How does an antibody hold a surface that is both oily and charged? The site on this target, a DUF4351 domain-containing protein from Nonomuraea, sets hydrophobic side chains among arginines and glutamates, so a binder must cover nonpolar patches while accommodating charges of both signs. The structures and binding outcomes here all come from prediction rather than experiment.

The target: MATETYLYQSEYARSLIAKGEVRGEAESVLKLLSMRGIPVSDDARERVLSCGDVATLDAWLQRAIVVESAEELFA

The starting antibody Fv: VH: EVQLLESGGDLIQPGGSLRLSCAASGVTISKNQMSWVRQAPGKGLEWVSIILAMGMTFYADSVKGRFTISRDNSKNTLYLQMHSLRAEDTAVYYCARFTDRKDGTVWGKGTTVTVSS VL: DIVMTQSPSFLSASVGDRVTITCRASQGISRTLAWYQQKPGKAPKLLIQAASTLRSGVPSRFSGSGSGTEFTLTISSLQPEDFATYYCQQGLVLPFTFGQGTKVEIK

Computed backbone of the complex, before any changes:
């Protein structure tokens, strides 16, 4: 009983941390494009912010270093 | 028409320093991502460094801490300052404007750096 | 780093031959691939960008195809001026990386 409750609470806590890390990384992609002066459309912003996959966001962050438009991020 | 012309290549001893220049016409250095790429004798192409239009710089691991990319916007000129040169730095050095835009990637003519004792 | 591997490294061909060069990326690069031609003592020259888009002024006998990890440069009928070394390059992420090159010689 207590062991299962503790494990459930731990999984819930890790889920919240993961959601925060995904959101933070998505915001970092947008921040980098903004710092570079690259315009980001509402559609592109929504696409980045709604992405739930860390691997995709990692790739987009690396891509955001060299793209010359926001559309190139998704190519 | 875009033209890139490198200069400053020389024969130099290991541990020495050298500054390469790339004079540009038909492209504004400060508005573009500009790179240095090198090619050792008989070998392939190796990207060395980039300066972004807004001024951020990045380096290949092989040159990090020894090479500095910079530019003089008033002269429309790109630079590569090289320190602590090694035999493996021997190459033809090209400046290049890499782009996915339709005007396409442009390369300079190259300047030769030889590091030998 | 994304490793770019060309095949073959060396190719002997006759004028008029159809030549095919393959480039493989160690991970997906979508269509962010360029092909260059380099002659001895000269800078690389852009032939194809975005995997298949022919650069203005490049003869139509050159074509490119592929996406993801596998790419092909084809010369439909080799001409004397086509004997050179060919490189593929990924432009997706830093460091930009090049294939080891394919030298095409006359035989």
């Amino acid at each position: 009983m207590a062991t299962e409750t503790y494990l459930y609470q731990s999984e819930y806590a890790r889920s919240l941390i993961a959601k925060g890390e995904v959101r933070g990384e998505a915001e970092s992609v947008l921040k980098l494009l903004s710092m570079r002066g690259i315009p980001v459309s509402d559609d592109a912003r929504e696409r980045v912010l709604s992405c739930g996959d860390v691997a995709t966001l990692d790739a987009w962050l690396q891509r955001a270093i060299v793209v010359e438009s926001a559309e190139e991020l998704f190519a | 028409e875009v033209q890139l012309l490198e200069s400053g290549g020389d024969l130099i001893q290991p541990g020495g320093s050298l500054r390469l220049s790339c004079a540009a016409s038909g492209v504004t250095i400060s508005k573009n991502q500009m790179s240095w790429v090198r090619q050792a004798p008989g070998k392939g192409l190796e990207w060395v460094s980039i300066i972004l239009a807004m001024g951020m710089t990045f380096y290949a691991d092989s040159v990090k801490g020894r090479f500095t990319i910079s530019r003089d916007n008033s002269k429309n000129t790109l630079y590569l300052q090289m320190h602590s040169l090694r035999a493996e730095d021997t190459a033809v050095y090209y400046c290049a404007r890499f782009t996915d835009r339709k005007d396409g990637t442009v390369w300079g003519k190259g300047t030769t750096v030889t590091v030998s004792s | 780093d994304i490793v770019m591997t060309q095949s073959p490294s060396f190719l002997s061909a006759s004028v008029g031959d159809r030549v095919t060069i393959t480039c493989r990326a160690s991970q997906g690069i979508s269509r962010t691939l360029a092909w260059y031609q380099q002659k001895p003592g000269k800078a690389p020259k852009l032939l194809i960008q975005a995997a298949s888009t022919l650069r203005s002024g490049v003869p139509s006998r050159f074509s490119g195809s592929g996406s993801g990890t596998e790419f092909t440069l084809t010369i439909s009928s080799l001409q004397p001026e086509d004997f050179a070394t060919y490189y593929c390059q990924q432009g997706l992420v830093l460091p930009f990386t090049f294939g080891q090159g394919t030298k095409v010689e006359i035989k």

Numbering is sequential along each chain. Antibody residues are marked heavy or light, and unmarked residues are the target's. Each mutant is compared with its parent, the best design so far.

The target presents L32, M35, R36, Q62, R63, I65, V66 and E72 on helices, and E68 and A75 on loops. At the start, the heavy chain's CDR-H2 lies against L32, M35, R36 and I65, its CDR-H3 meets R63, E68 and E72, and the light chain's CDR-L3 covers Q62, R63, I65 and V66.

## Heavy D100Y and light S30K

Together, heavy D100Y and light S30K are predicted to be neutral for binding. In CDR-H3, heavy D100 forms a salt bridge with R63 but sits near the like-charged E72. Tyrosine gives up both and makes a backbone hydrogen bond to E68. In CDR-L1, light K30 trades serine's hydrogen bond to the A75 backbone for bonds to the L73 and F74 backbone, and rests against F74 and A75. Heavy Q33 loses its hydrogen bond to R36. Gains and losses may cancel, and the parent stays.

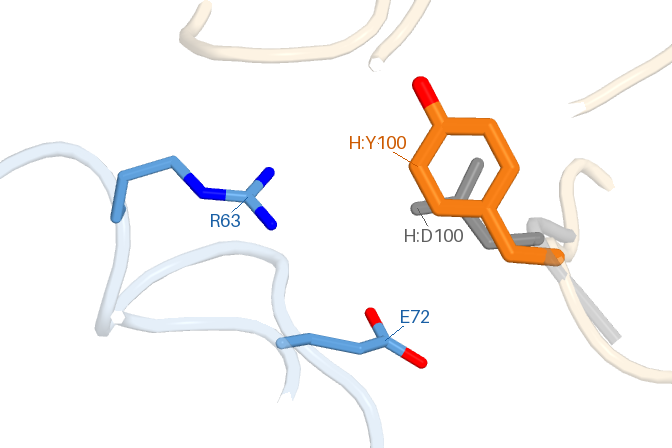
Heavy D100Y near R63 and E72, with the old side chain gray, the new one orange and target residues blue. Only one of the repeated predictions is pictured each time, with dashes for its possible hydrogen bonds; the text counts only contacts that most of the models share.

## Light L92V and L94I

Consider light L92V with light L94I, which greatly hurts predicted binding. In the parent's CDR-L3, light L92 lies against R63 and hydrogen-bonds to it through the backbone, while light L94 covers I65 and V66. The mutant has no reliable pose. Both replacements branch next to the backbone, so shape may matter here as well as hydrophobicity.

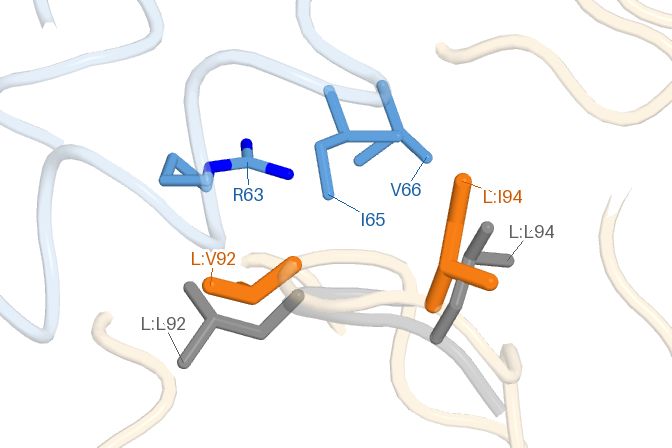
Light L92V and L94I laid onto the parent's pose, beside R63, I65 and V66.

## Light L92Q

With light L92Q alone under test, the mutant is modelled as a far looser binder than the parent. No dependable pose emerges. Leucine can pack against the hydrocarbon stem of R63, a job for which a polar amide is plausibly less suited.

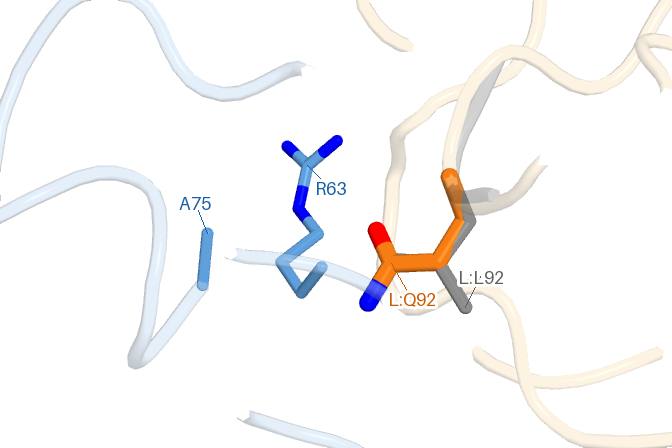
Light L92Q laid onto the parent's pose, near R63 and A75.

## Heavy Q33M and light L92Q

With heavy Q33M and light L92Q introduced, predicted affinity falls steeply. Heavy Q33, in CDR-H1, touches V66 and hydrogen-bonds to its backbone and to R36, bonds that methionine cannot reproduce. But the pose is uncertain, and light L92Q does comparable damage alone, so we learn little about the methionine.

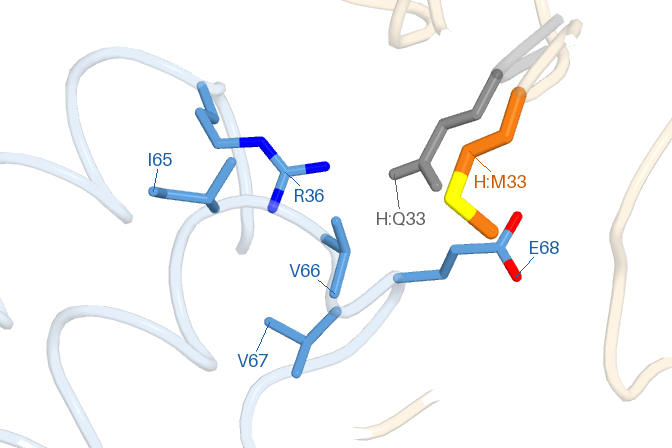
Heavy Q33M laid onto the parent's pose, with R36 and I65 through E68.

## Heavy L52Y and light G91A

For heavy L52Y with light G91A, the computed result is a large loss relative to the parent. Heavy L52 normally leans on R36, and the backbone of light G91 hydrogen-bonds to R63. A bulky ring could crowd the first site, or a new methyl could distort CDR-L3. Without a trustworthy pose, neither can be singled out.

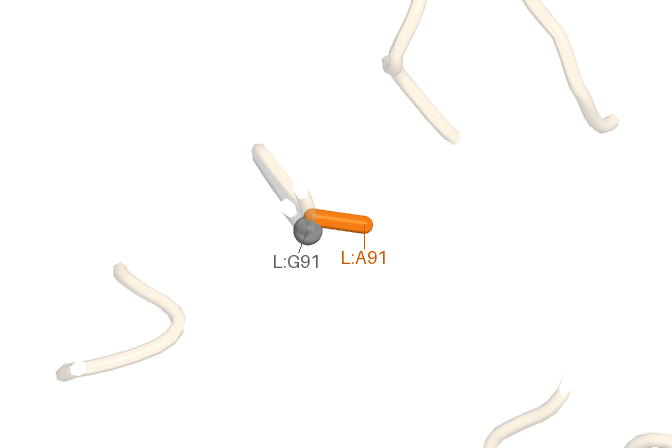
Light G91A laid onto the parent's pose, with no target residue near enough to draw.

## Heavy M56L and light T32F

Heavy M56L combined with light T32F is predicted to be detrimental. In the parent, heavy M56 spans the target's L32 and M35, while light T32 only grazes R63. Leucine is shorter and less pliable than methionine, and phenylalanine is much bigger than threonine. Either might spoil the fit, but the mutant's placement is too uncertain to tell.

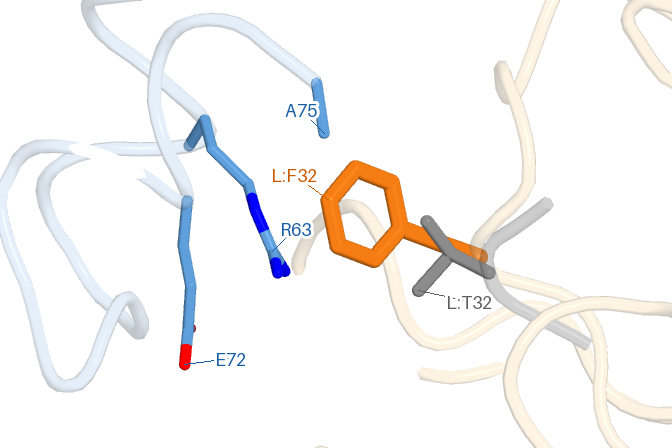
Light T32F near R63, E72 and A75.

## Light T32I

Next comes light T32I, which helps predicted binding. Threonine only brushes R63, and isoleucine brushes both R63 and A75. Swapping a hydroxyl for hydrocarbon may suit this edge of the interface, though such faint contacts hardly explain the gain. This mutant becomes the parent.

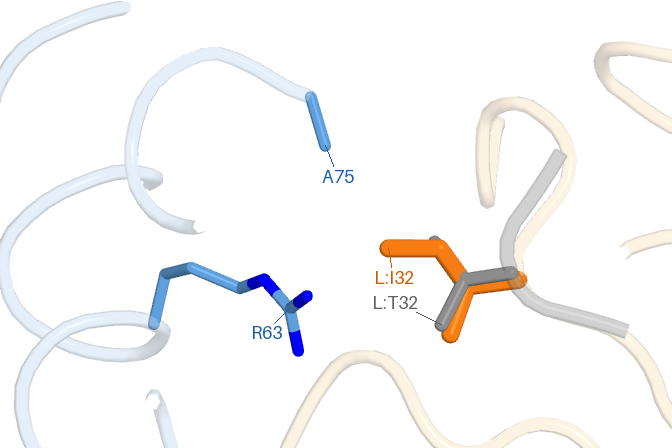
Light T32I beside R63 and A75.

## Heavy M54Q

The mutation here is heavy M54Q, and the result is modelled as a looser binder than the parent. Glutamine lies against R36 just as methionine does, and heavy L52 gains contact with I65. These contacts do not account for the drop.

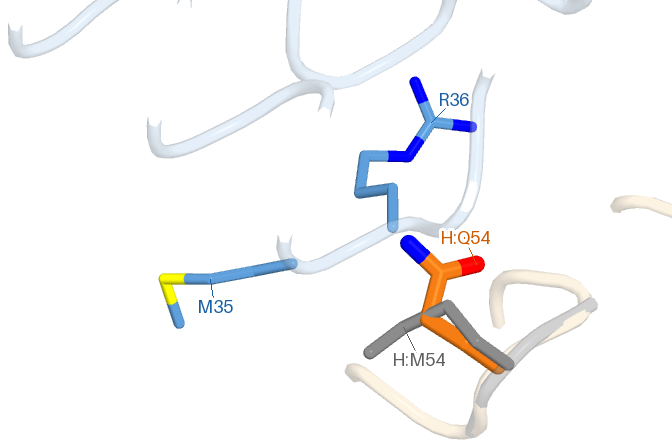
Heavy M54Q next to M35 and R36.

## Heavy Q33N and L52P

Once heavy Q33N and heavy L52P are introduced, computed affinity drops sharply. In the parent, heavy Q33 hydrogen-bonds to R36 and the V66 backbone and touches V66 and E68, while heavy L52 rests on R36. Asparagine may be too short, and proline may bend CDR-H2, but there is no credible pose in which to check either idea.

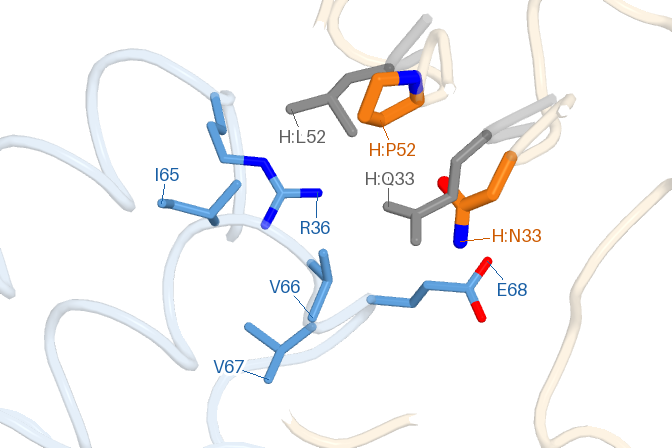
Heavy Q33N and L52P laid onto the parent's pose, with R36 and I65 through E68.

## Heavy M54Q and D100R

For heavy M54Q with heavy D100R, the prediction is a gain over the parent. Heavy Q54 still lies on R36. Heavy R100 abandons aspartate's salt bridge to R63, but replaces the repulsion from E72 with salt bridges to both E68 and E72. It also packs against both and makes a backbone hydrogen bond to E68.

Around it, light I32 settles against E72, light V93 against R63, and light S30 against A75 in place of its hydrogen bond. Heavy Q33 loses its bond to R36, and heavy L52 its packing there. Since heavy M54Q alone is unfavorable in the same parent, the arginine is the likely source of the gain. The earlier tyrosine mutant also lacks the acid yet only ties, suggesting that positive charge matters. Both mutations are carried forward.

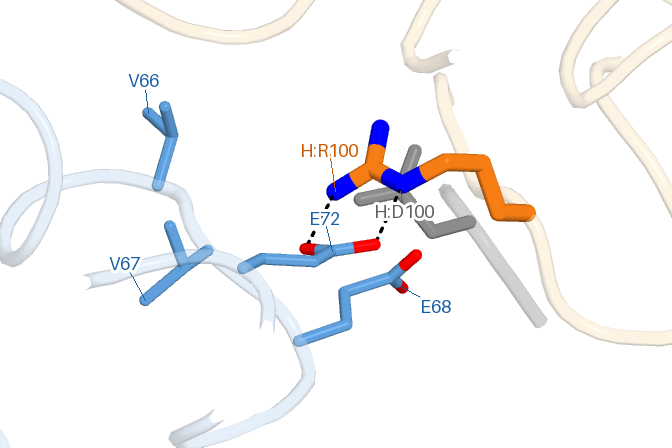
Heavy D100R with V66, V67, E68 and E72, the old binder laid onto the new pose.

## Light L92W

In this new parent, light L92W is predicted to be detrimental. Tryptophan keeps leucine's packing on R63, adds a backbone hydrogen bond to it and reaches A75, while heavy R100 gains a bond to the V66 backbone. However, light S30, I32 and V93 lose their packing on A75, E72 and R63, respectively. The large ring seems to make its contacts at its neighbors' expense.

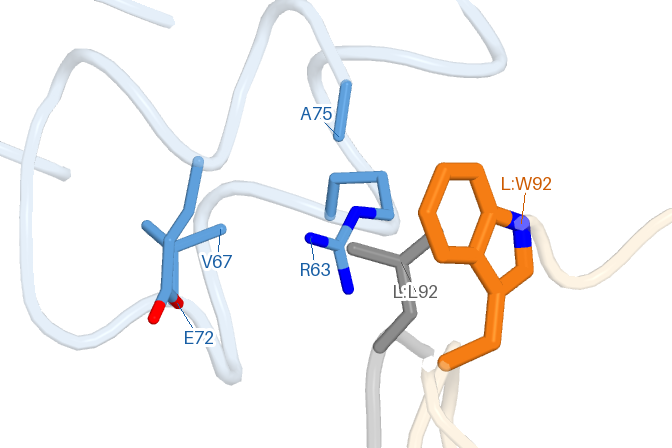
Light L92W among R63, V67, E72 and A75.

## Heavy L52I and light L92A

Now take heavy L52I with light L92A, a pair that hurts predicted binding. Heavy L52 by now packs on I65, whereas isoleucine only skims I65 and R36. Light A92 likewise trades firm contact with R63 for glancing ones with Q62, R63 and V66. Light I32 slips off E72 and light L94 off I65, although heavy R100 gains a hydrogen bond to the V66 backbone. Looser packing is the probable cause, and either mutation could contribute.

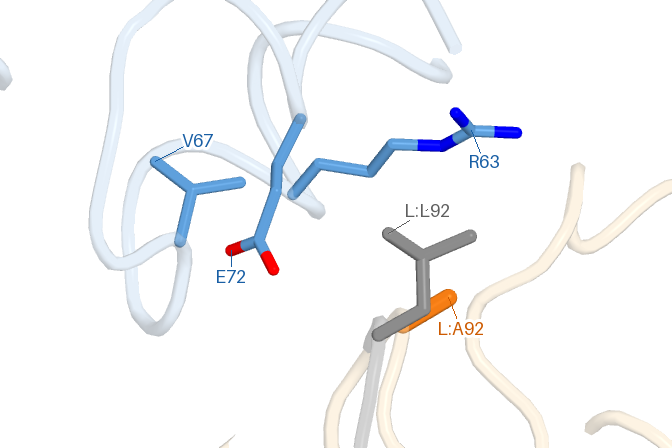
Light L92A near R63, V67 and E72.

## Light F96L

When light F96L is evaluated, the mutant is expected to bind about as tightly as the parent. The phenylalanine in CDR-L3 touches V66, while leucine makes no lasting target contact. That contact appears dispensable, perhaps because light L94 and heavy Q33 also cover V66. The parent is kept.

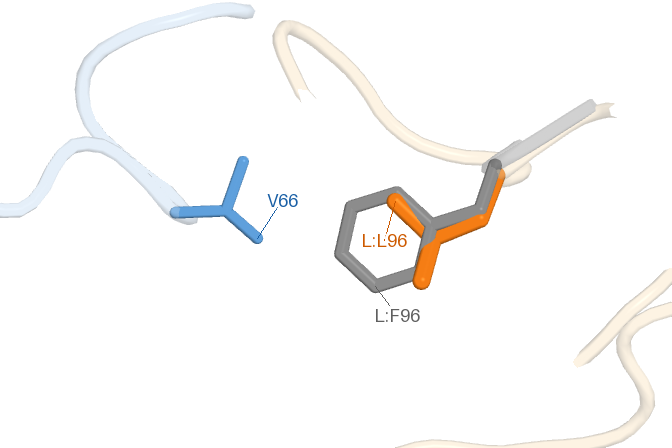
Light F96L beside V66.

## Heavy Q33K and D103G

With heavy Q33K and heavy D103G in place, predicted affinity rises. Lysine keeps glutamine's packing on V66 and exchanges the hydrogen bond to that residue's backbone for a salt bridge with E68, despite lying near the positive R36. Heavy position 103 has no steady target contact before or after, but removing its acid could favor the approach to the glutamates or alter CDR-H3's shape.

Heavy Q54 gains packing on M35, heavy R100 loses its packing on E72, and heavy R101 swaps its E68 salt bridge for a hydrogen bond to the E68 backbone. Neither mutation is tested alone, so the credit stays with the pair, and both enter the parent.

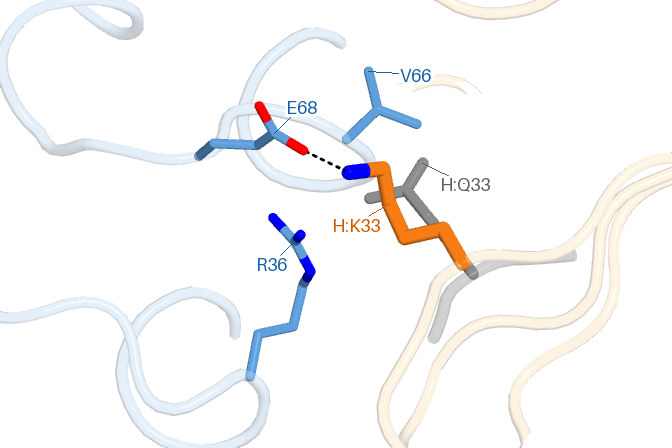
Heavy Q33K among R36, V66 and E68.

## Heavy R100M and light L94P

For heavy R100M with light L94P, the modelled outcome is a large loss against the parent. No convincing pose is found. Methionine cannot form arginine's salt bridges with E68 and E72, while proline constrains CDR-L3 and removes the leucine covering I65 and V66. Either could be costly.

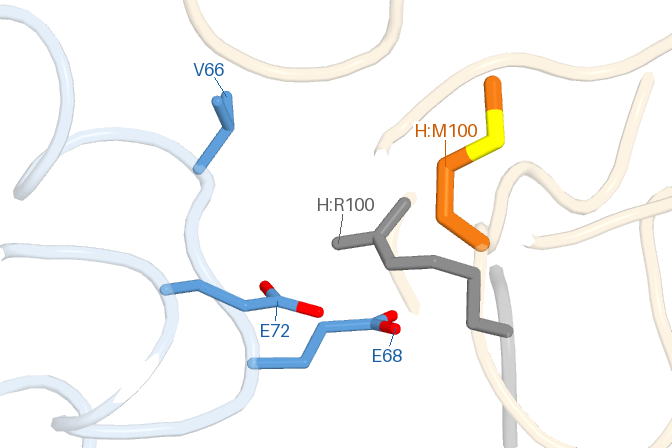
Heavy R100M laid onto the parent's pose, near V66, E68 and E72.

## Heavy I50Y and M56Y

Applied together, heavy I50Y and heavy M56Y are predicted to weaken binding. Heavy I50 scarcely reaches V66, whereas tyrosine packs on I65 and V66 and hydrogen-bonds to the I65 backbone. Heavy Y56 contacts M35 instead of the target's L32. Heavy L52 regains R36, but heavy K33 loses its packing on V66. The rings may displace better contacts than they create.

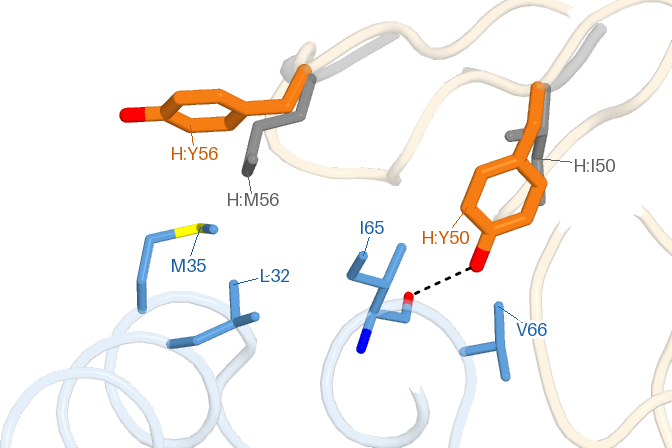
Heavy I50Y and M56Y with the target's L32, M35, I65 and V66.

## What the target asks of a binder

The best design carries heavy Q33K, M54Q, D100R and D103G with light T32I. It is predicted to bind far better than the start, with a confidently modelled interface.

Its sequence: VH: EVQLLESGGDLIQPGGSLRLSCAASGVTISKNKMSWVRQAPGKGLEWVSIILAQGMTFYADSVKGRFTISRDNSKNTLYLQMHSLRAEDTAVYYCARFTRRKGGTVWGKGTTVTVSS VL: DIVMTQSPSFLSASVGDRVTITCRASQGISRILAWYQQKPGKAPKLLIQAASTLRSGVPSRFSGSGSGTEFTLTISSLQPEDFATYYCQQGLVLPFTFGQGTKVEIK

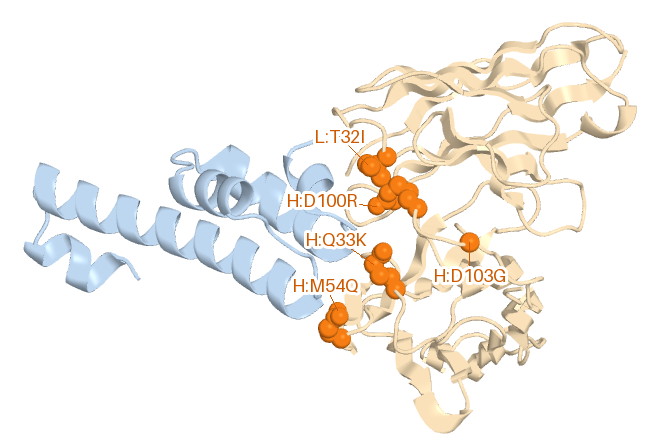
The final complex, with the target pale blue, the binder pale orange and side chains that differ from the start as orange spheres.

The predictions favor positive charge facing E68 and E72: arginine at heavy 100 and, alongside glycine at heavy 103, lysine at heavy 33. Heavy T99 and R101 add hydrogen bonds to E68. Heavy Q54 contacts M35 and R36, though it shows no benefit alone.

Elsewhere they favor well-fitted hydrophobic side chains: leucine at light 92 against R63, isoleucine at light 32 beside E72, and light V93 against Q62 and R63. Light L94 with heavy L52 and F58 covers the I65 and V66 patch, and heavy M56 covers the target's L32. Light 96 tolerates leucine.

Every replacement tried at light 92 appears in a mutant with weaker predicted binding, as does every one at light 94 and heavy 52 and 56, though for those three the evidence comes only from paired mutations. The predictions argue against an acid at heavy 100, prolines in these contact loops, and large rings that add contacts while displacing their neighbors'.